# Minibinder design against an Oleaceae SKP1-like protein

The target is an SKP1-like protein from Oleaceae, or possibly one domain of it.

Target sequence: MVKLRSSDNEEFEIEDSRAEQCVTLKNIIEDDCASSVIPVQVESQILSKVITYLNIHGDSSLDEKDKNQFDEKFVDEDFPLLFEYMLAANYLDIKSLLDVCSTKVANKIENKSVEFTRRLFGIENDFTQEEEEKYRQKYAWAFEGIEED

Starting minibinder: SSEVQTMIAKKLIKKGAKIKNKKKRREKREAIIYQIFYFDKYGLLSEEEMVKLLKEIKNEFKKAEQ

A model of the two together, with the target as the first chain:
């Protein structure tokens, strides 16, 4: 068992085999440095959800269909919570969780306006016509290939 | 962090490059470029990270043309 302490000072326990899905925690466990409580920069609400994800994905009695069904429900969340999951997954280096969450976010914004995406990331200013023209001129090469054929 | 923005951008690039309709694919490529410009303008990506993503767009959408 590995003990984790959230950023808001709540403690959680997780089996070593489940914690090893976090590359960060796997390295600590392999170095035999997990005898004390490991502080993690994740709030307890998010850490609890992440631990549930790790337990499901580490359960060898579940097949891929069960895990995929769980994932669909797990990421059926509003953007603020999905971003918290992505931040936690990136911090703990949980590649599978990061991939599932980032795919969901990309799907949600795929057909949305630039204005919707701006609000999602908390961007406050609009692009002016002058600013847009500067980017188009400076990075004109990024638009090449559309026009060459 | 910029890693999250990069991951989202890469997913958008892969999905956009799979669009079969040539006109819609071209429009999506341009939309993704502008989204990356927004990330750079507001400091959510470094210029180096933005340039790397712009190169990835060019490469992935060229593959879709082939």
């Amino acid at each position: 068992m590995v003990k984790l302490r959230s950023s808001d000072n709540e403690e959680f326990e997780i089996e070593d085999s489940r914690a090893e899905q976090c590359v960060t925690l796997k390295n600590i466990i392999e170095d035999d440095c997990a005898s004390s409580v490991i502080p993690v920069q994740v709030e307890s609400q998010i850490l609890s959800k992440v631990i549930t994800y790790l337990n499901i994905h580490g359960d060898s009695s579940l097949d891929e269909k069960d895990k995929n069904q769980f994932d669909e429900k797990f990421v059926d969340e509003d953007f603020p919570l999905l971003f918290e999951y992505m931040l936690a997954a990136n911090y703990l280096d949980i590649k599978s969780l990061l991939d599932v969450c980032s795919t969901k976010v990309a799907n949600k914004i795929e057909n949305k306006s630039v204005e919707f995406t701006r609000r999602l990331f908390g961007i406050e200013n609009d692009f002016t016509q002058e600013e847009e023209e500067k980017y188009r001129q400076k990075y004109a090469w990024a638009f090449e290939g559309i026009e060459e054929d | 962090s910029s890693e999250v923005q990069t991951m989202i951008a890469k997913k958008l690039i892969k999905k956009g490059a799979k669009i079969k309709n040539k006109k819609k694919r071209r429009e999506k490529r341009e939309a993704i470029i502008y989204q990356i410009f927004y990330f750079d303008k507001y400091g959510l990506l470094s210029e180096e990270e933005m340039v790397k993503l712009l190169k990835e767009i060019k490469n992935e959408f060229k593959k879709a043309e082939q």

All structures and outcomes here are computed, not measured, and reflect a model's prediction of how well the interface forms.

Round 1. The binder replacement p.Lys28Arg alters a helix 2 residue that hydrogen-bonds to the backbone of target Glu110. Predicted binding is essentially unchanged, and the baseline stays. Arg28 keeps the bond and also rests against Glu110. Both side chains are long, positive hydrogen-bond donors, so they probably do the same job.

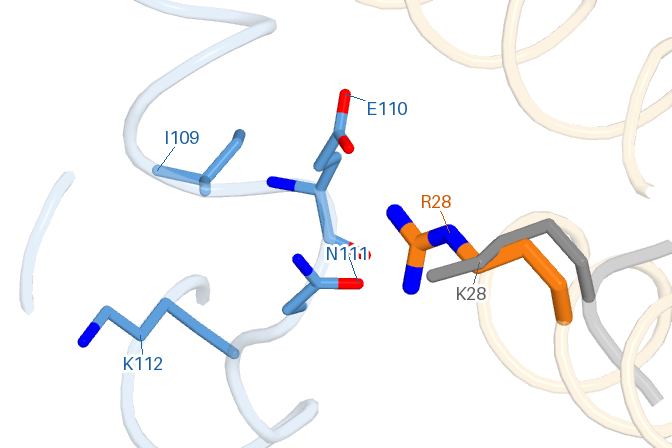
Binder p.Lys28Arg beside target Glu110 and Asn111, with the old side chain gray, the new one orange and target residues blue. Each close-up shows one of several predicted models, with close polar atoms joined by dashes; the text goes by what most predictions agree on, which may be fewer bonds.

Round 2. In p.Ser1Ala + p.Glu30Asp + p.Leu44Met + p.Leu54Ser, the outgoing Ser1 grazes target Asn90, and Glu30 pairs with target Arg136 and touches Phe143. Leu44 meets target Ile123, while Leu54, in helix 3, lies against target Tyr139, Trp141 and Ala142. The variant ranks lower and is dropped. The model cannot place it reliably, so its contacts are unknown. A small polar serine facing an aromatic patch is a plausible cause, though it is not tested alone.

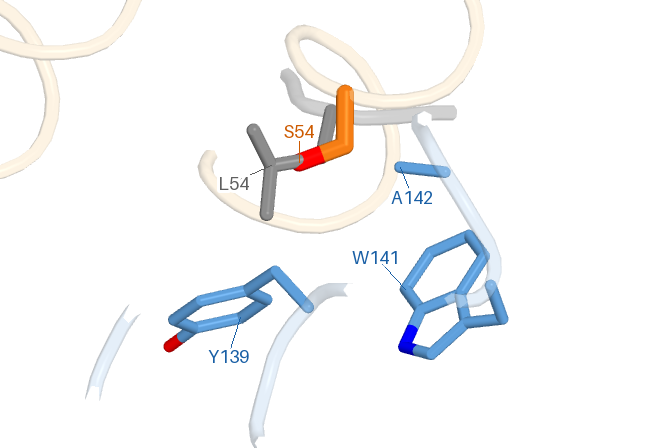
Binder p.Leu54Ser with target Tyr139, Trp141 and Ala142.

Round 3. The single replacement p.Gln5Tyr falls in helix 1, where the glutamine has no consistent contact with the target. The predicted effect is positive, and this becomes the baseline. Tyr5 reaches target Phe83 and Phe121. Its ring likely helps by covering hydrophobic surface that the polar glutamine leaves unused.

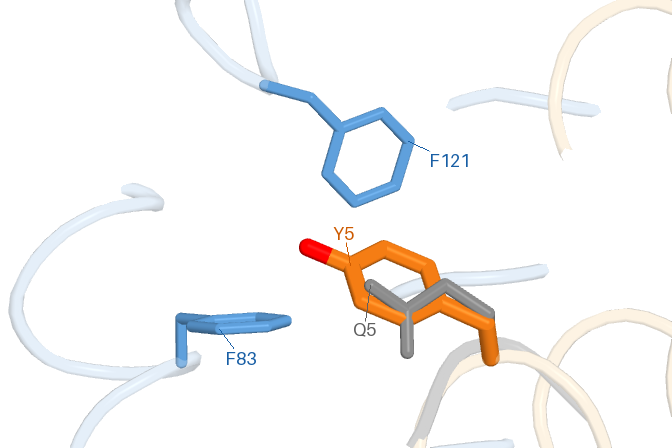
Binder p.Gln5Tyr with target Phe83 and Phe121.

Round 4. Next comes p.Tyr5Ile + p.Arg26Glu + p.Phe37Lys + p.Tyr38Asn. Tyr5 touches target Phe83 and Phe121, and Arg26 engages the target's tail at Ile146, Glu148 and Asp149. In helix 2, Phe37 sits among target Tyr135, Tyr139 and Phe143, and Tyr38 against target Val114 and Phe127. The result is a poorer predicted binder, which is set aside. No dependable bound structure emerges. Stripping out aromatic rings, placing lysine in a hydrophobic site and facing an acidic tail with glutamate could each contribute.

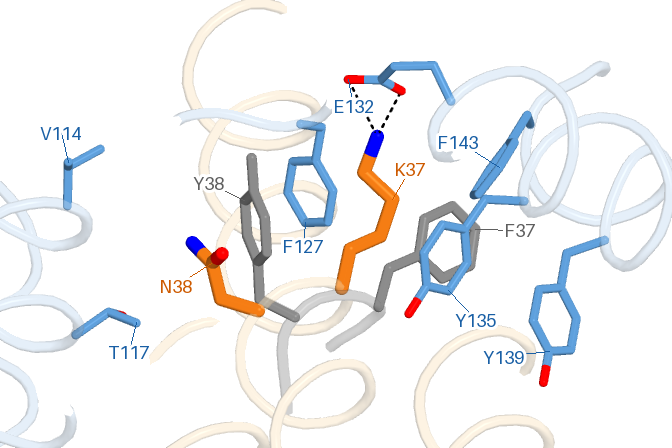
Binder p.Phe37Lys and p.Tyr38Asn with target Val114, Phe127, Tyr135, Tyr139 and Phe143.

Round 5. This round combines p.Val4Ile + p.Lys28Arg + p.Tyr42Phe. Val4 contacts target Phe83, Met86 and Asn90, and Lys28 bonds to target Asn111 and the Glu110 backbone. Tyr42 touches target Ile123 and bonds to the Phe127 backbone. The design ranks higher, and all three replacements carry forward. Ile4 meets target Met86, Leu87 and Asn90, Arg28 forms a salt bridge with Glu110, and Phe42 lies along Ile123, Asn125 and Asp126. Since Arg28 alone is neutral in round 1, closer nonpolar packing at position 4 or 42 is the likelier explanation.

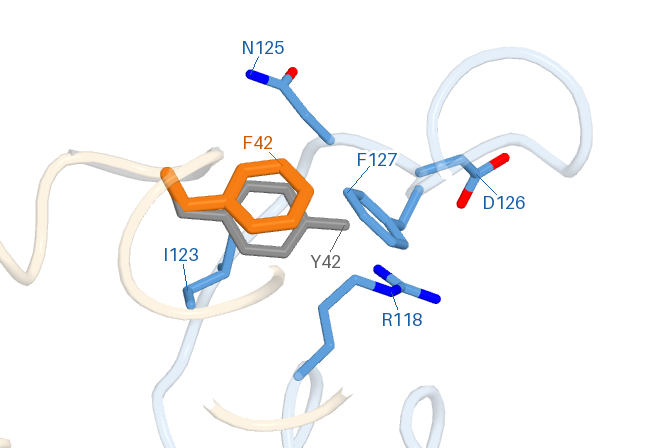
Binder p.Tyr42Phe with target Ile123, Asn125, Asp126 and Phe127.

Round 6. The set p.Met7Leu + p.Arg28Ser + p.Tyr34Gln + p.Lys41Leu spans two helices. Met7 touches target Leu98, and Arg28 binds target Glu110 and Asn111. Tyr34 contacts target Glu132, Arg136 and Phe143, while Lys41 lies across target Phe127 and Tyr135 and pairs with Glu131. The ranking hardly moves, so the baseline stands. Leu7 keeps its predecessor's contact, Ser28 only brushes Asn111, Gln34 bonds to Glu132, and Leu41 retains the packing without the charge. Both lost salt bridges appear dispensable, unless other changes compensate.

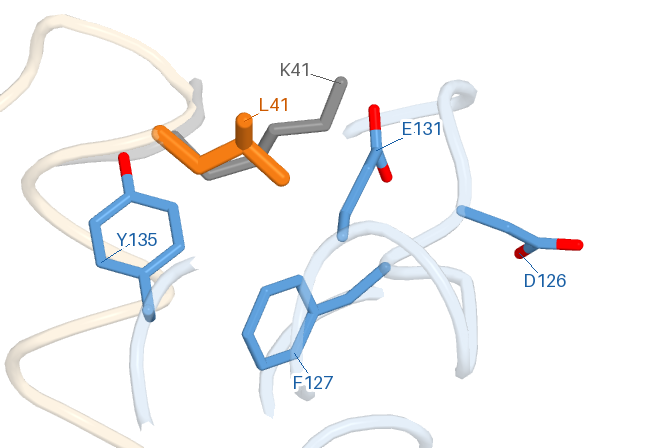
Binder p.Lys41Leu with target Phe127, Glu131 and Tyr135.

Round 7. With p.Gln35Thr, the residue replaced is a helix 2 glutamine that touches and hydrogen-bonds to target Thr117. Predicted binding is improved, and Thr35 joins the baseline. The threonine scarcely reaches Thr117. Nearby, binder Tyr34 gains contact with target Val114, and binder Arg28 exchanges its links to target Glu110 and Asn111 for a bond to the Lys112 backbone. A shorter side chain may let the helix settle better, but the contacts offer no clear explanation.

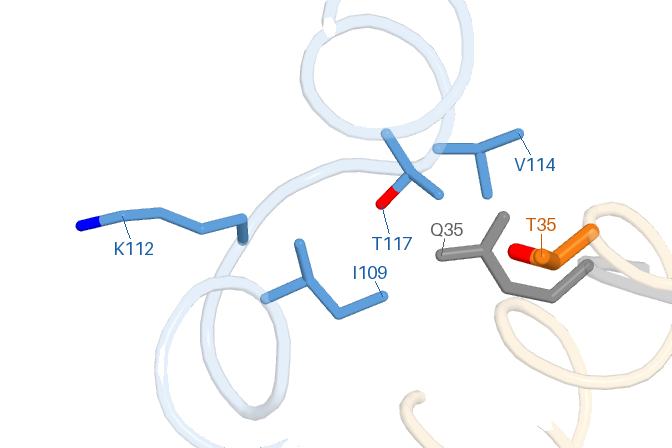
Binder p.Gln35Thr with target Lys112, Val114 and Thr117.

Round 8. In p.Lys11Thr + p.Ala31Val + p.Tyr34Met + p.Phe37Leu, the outgoing Lys11 pairs with target Asp99 and bonds to Thr103, and Ala31 skims target Val114. Tyr34 bonds to target Glu132 and Arg136, and Phe37 nestles among target Phe127, Tyr135, Tyr139 and Phe143. This variant is far inferior by the score and is discarded. Thr11 loses the salt bridge and hydrogen bond, Met34 makes neither polar link, and Leu37 no longer reaches Tyr139. Those losses probably outweigh the firmer contact of Val31 with Val114, though their shares cannot be separated.

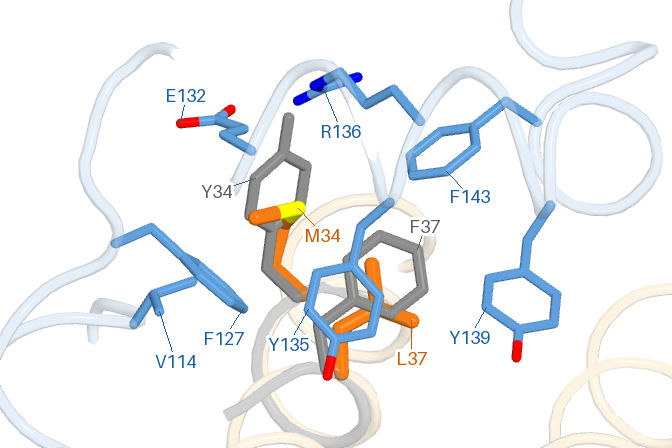
Binder p.Tyr34Met and p.Phe37Leu with target Phe127, Glu132, Arg136, Tyr139 and Phe143.

Round 9. The replacements are p.Glu3Tyr + p.Ile8Leu + p.Tyr34Gly + p.Glu47Arg. Glu3 touches target Leu98, and Ile8 sits among target Met86, Ser102, Val105 and Phe121. Tyr34 bonds to target Glu132 and Arg136, and Glu47 to target Lys138 and Tyr139. Predicted binding is sharply reduced, and none is kept. Tyr3 and Leu8 retain the same partners, but Gly34 gives up nearly all contact, and Arg47 puts a positive charge beside Lys138. The vacated site, glycine's tendency to loosen helices and charge repulsion are all plausible causes.

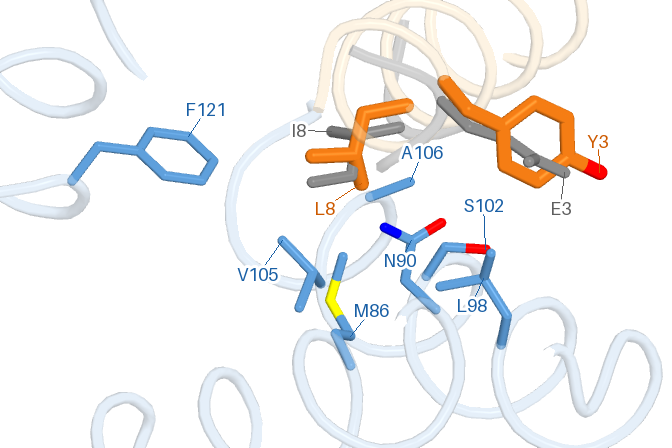
Binder p.Ile8Leu and p.Glu3Tyr with target Met86, Leu98, Ser102, Val105 and Phe121.

Round 10. The pair p.Met7Gln + p.Phe61Asn replaces a methionine touching target Leu98 and Asp99 and a helix 3 phenylalanine with no regular target partner. The outcome is a better predicted binder and a new baseline. Gln7 still touches Leu98, Asn61 makes no lasting contact, and binder Lys58 now meets target Trp141. Polar residues may suit these positions if they are partly exposed, but the contacts do not account for the gain.

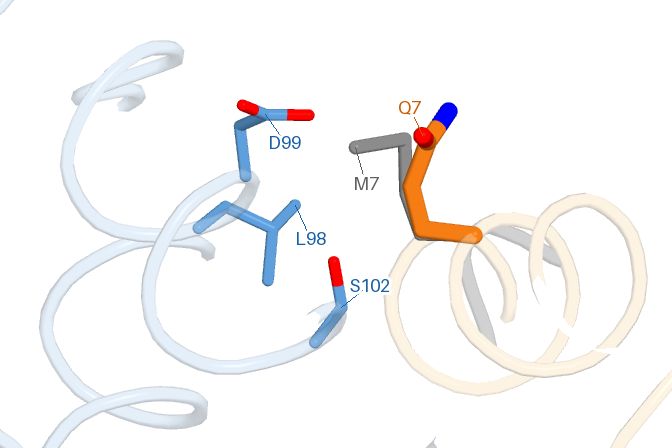
Binder p.Met7Gln with target Leu98, Asp99 and Ser102.

Round 11. On its own, p.Ile4Tyr changes the helix 1 residue seated against target Met86, Leu87 and Asn90. The design ranks much lower, so Ile4 stays. Tyr4 holds only Met86, while binder Tyr5 loses target Phe83 and binder Lys11 loses its packing against target Asp99. The ring seems too bulky for a site that accepts valine or isoleucine, and probably shifts the helix.

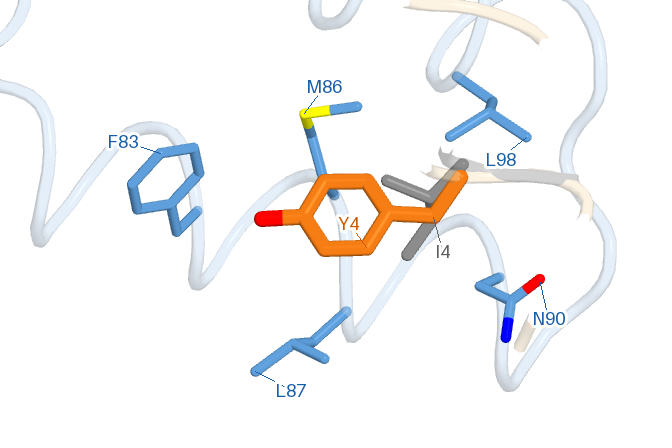
Binder p.Ile4Tyr with target Phe83, Met86, Leu87 and Asn90.

Round 12. In helix 2, p.Arg29Phe replaces an arginine that touches target Ile146 and bonds to the backbone of Ala142 and Glu144. The predicted effect is negligible, and the baseline is retained. Phe29 keeps the Ile146 contact without either bond, while binder Arg26 picks up the backbone of target Gly145. The target's tail may be flexible enough to accept alternative partners.

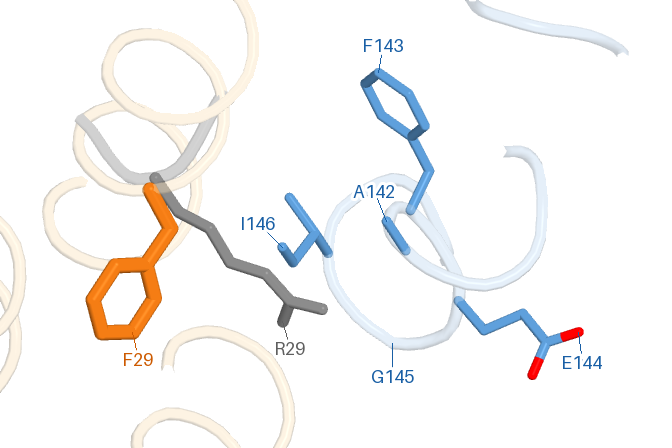
Binder p.Arg29Phe with target Ala142, Glu144 and Ile146.

Round 13. In p.Lys24Leu + p.Ala31Thr + p.Leu44Tyr, Lys24 starts with no stable target contact, Ala31 grazes target Val114, and the loop residue Leu44 just reaches target Ile123. The variant ranks about level with the baseline and is not adopted. Leu24 remains unengaged, while Thr31 and Tyr44 press more fully against Val114 and Ile123. Extra contact at these spots apparently adds little.

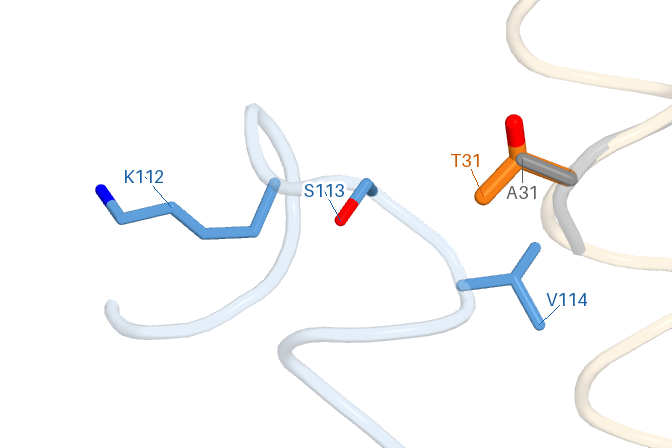
Binder p.Ala31Thr with target Lys112, Ser113 and Val114.

Round 14. The pair p.Arg28Ala + p.Ile33Trp involves an arginine bonded to the backbone of target Glu110 and Lys112 and an isoleucine resting on target Ala142 and Phe143. Predicted binding falls steeply, and both are rejected. Ala28 loses touch with the target, Trp33 keeps only Phe143, and binder Arg29 loses its bonds to target Ala142 and Glu144. Because a small residue at position 28 is tolerated in round 6, crowding by tryptophan is the stronger suspect, though it is not isolated.

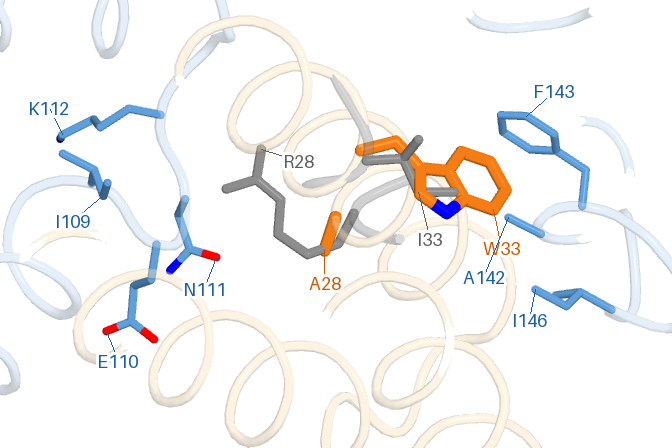
Binder p.Ile33Trp and p.Arg28Ala with target Glu110, Lys112, Ala142 and Phe143.

Round 15. This round makes p.Ile4Met + p.Tyr5Leu + p.Leu12Ala + p.Tyr38Phe. Ile4 contacts target Met86, Leu87 and Asn90, Tyr5 covers target Phe83 and Phe121, and Leu12 meets target Ala106, Ile109 and Glu110. Tyr38 lies among target Val114, Arg118, Ile123 and Phe127 and bonds to Asp126. The result is a much poorer predicted binder, leaving the baseline in place. Its position on the target is too uncertain to read contacts. Reshaping helix 1's hydrophobic face may be responsible, as may removal of the Tyr38 hydroxyl.

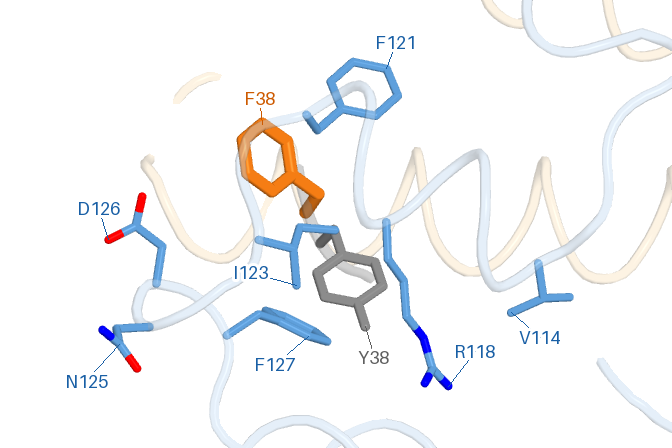
Binder p.Tyr38Phe with target Val114, Arg118, Ile123, Asp126 and Phe127.

Round 16. In p.Arg26Lys + p.Ala31Leu + p.Tyr34His + p.Lys41Arg, Arg26 initially bonds to the backbone of target Glu147, and Ala31 skims target Val114. Tyr34 touches target Val114 and Phe143 and bonds to Glu132 and Arg136, while Lys41 pairs with target Glu131 and bonds to the Asp126 backbone. The predicted effect is strongly negative, and the set is dropped. Lys26 and Arg41 lose those backbone bonds, Leu31 makes only glancing contacts, and His34 keeps its polar partners but leaves Val114 and Phe143. Lost packing or an awkward fit for leucine could matter, but Gln34 also leaves Phe143 in round 6 without evident cost, so the cause is uncertain.

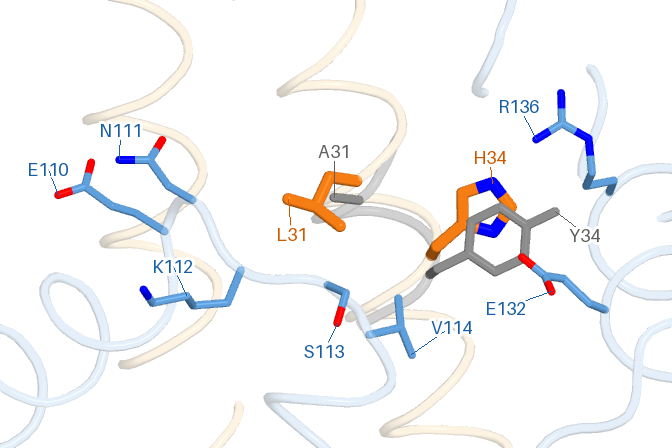
Binder p.Tyr34His and p.Ala31Leu with target Lys112, Val114, Glu132 and Arg136.

Round 17. The combination is p.Ala9Thr + p.Arg29Phe + p.Glu30Lys + p.Leu44Tyr. Ala9 has no settled target contact, and Arg29 bonds to the backbone of target Ala142 and Glu144. Glu30 pairs with target Arg136 and touches Phe143, and Leu44 brushes target Ile123. The design is superior by the score and becomes the baseline. Thr9 stays unengaged, Phe29 grazes target Ile146, and Tyr44 leans on Ile123. Lys30 lies near the like-charged Arg136 but forms a salt bridge with target Glu147, and binder Arg26 and Asn61 bond to the backbone of target Gly145. Phe29 and Tyr44 both appear in neutral rounds, so a better hold on the acidic tail through Lys30 is a reasonable, unproven explanation.

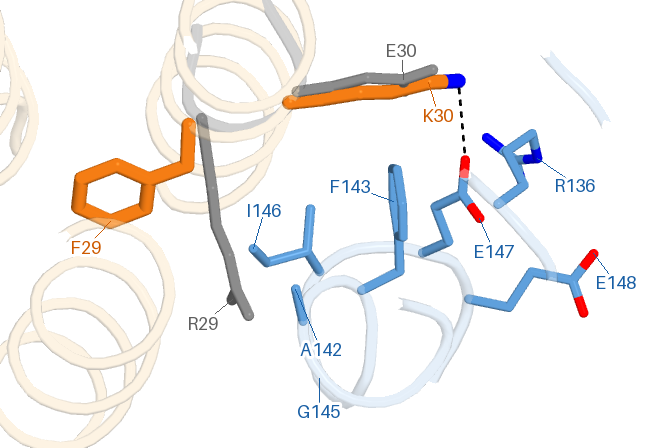
Binder p.Glu30Lys and p.Arg29Phe with target Arg136, Gly145, Ile146 and Glu147.

The round 17 design is the best overall. It ranks far higher than the starting binder, and its interface is predicted with confidence.

Final sequence: SSEIYTQITKKLIKKGAKIKNKKKRRERFKAIIYTIFYFDKFGYLSEEEMVKLLKEIKNENKKAEQ

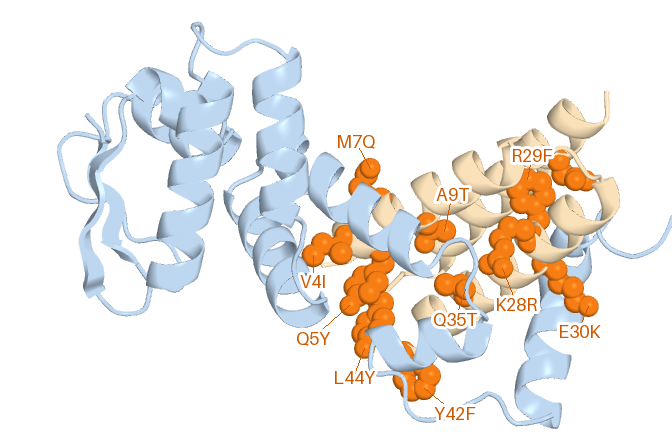
The final complex, with the target pale blue, the binder pale orange and side chains that differ from the start as orange spheres.

The predictions favor a binder that covers the target's hydrophobic surface with well-fitted side chains. In helix 1, that means a compact branched residue at position 4 against target Met86 and Leu87, and an aromatic ring at 5 over target Phe83 and Phe121. Binder Ile8 and Leu12 continue this face. In helix 2, the favored design keeps Ile33 against target Ala142 and Phe143, Phe37 in the target's aromatic cluster, Tyr34 beside target Glu132 and Arg136, and Tyr38 beside target Asp126. Binder Phe39 and Phe42 cover target Ile123, and Met50, Val51 and Leu54 cover target Tyr139 and Trp141. Most of this is supported only by contacts and combined replacements.

Around that core, the predictions favor complementary charges: binder Lys11 and Lys15 facing target Asp99 and Glu110, binder Glu47 facing target Lys138, and positive residues toward the acidic tail. Threonine is preferred to glutamine at position 35, while positions 7, 28, 29, 41 and 44 accept varied chemistry. The clearest thing to avoid is a bulky ring at position 4. Less certainly, the predictions also disfavor tryptophan at 33, glycine at 34, a positive charge at 47, and smaller or polar residues in place of the hydrophobic anchors.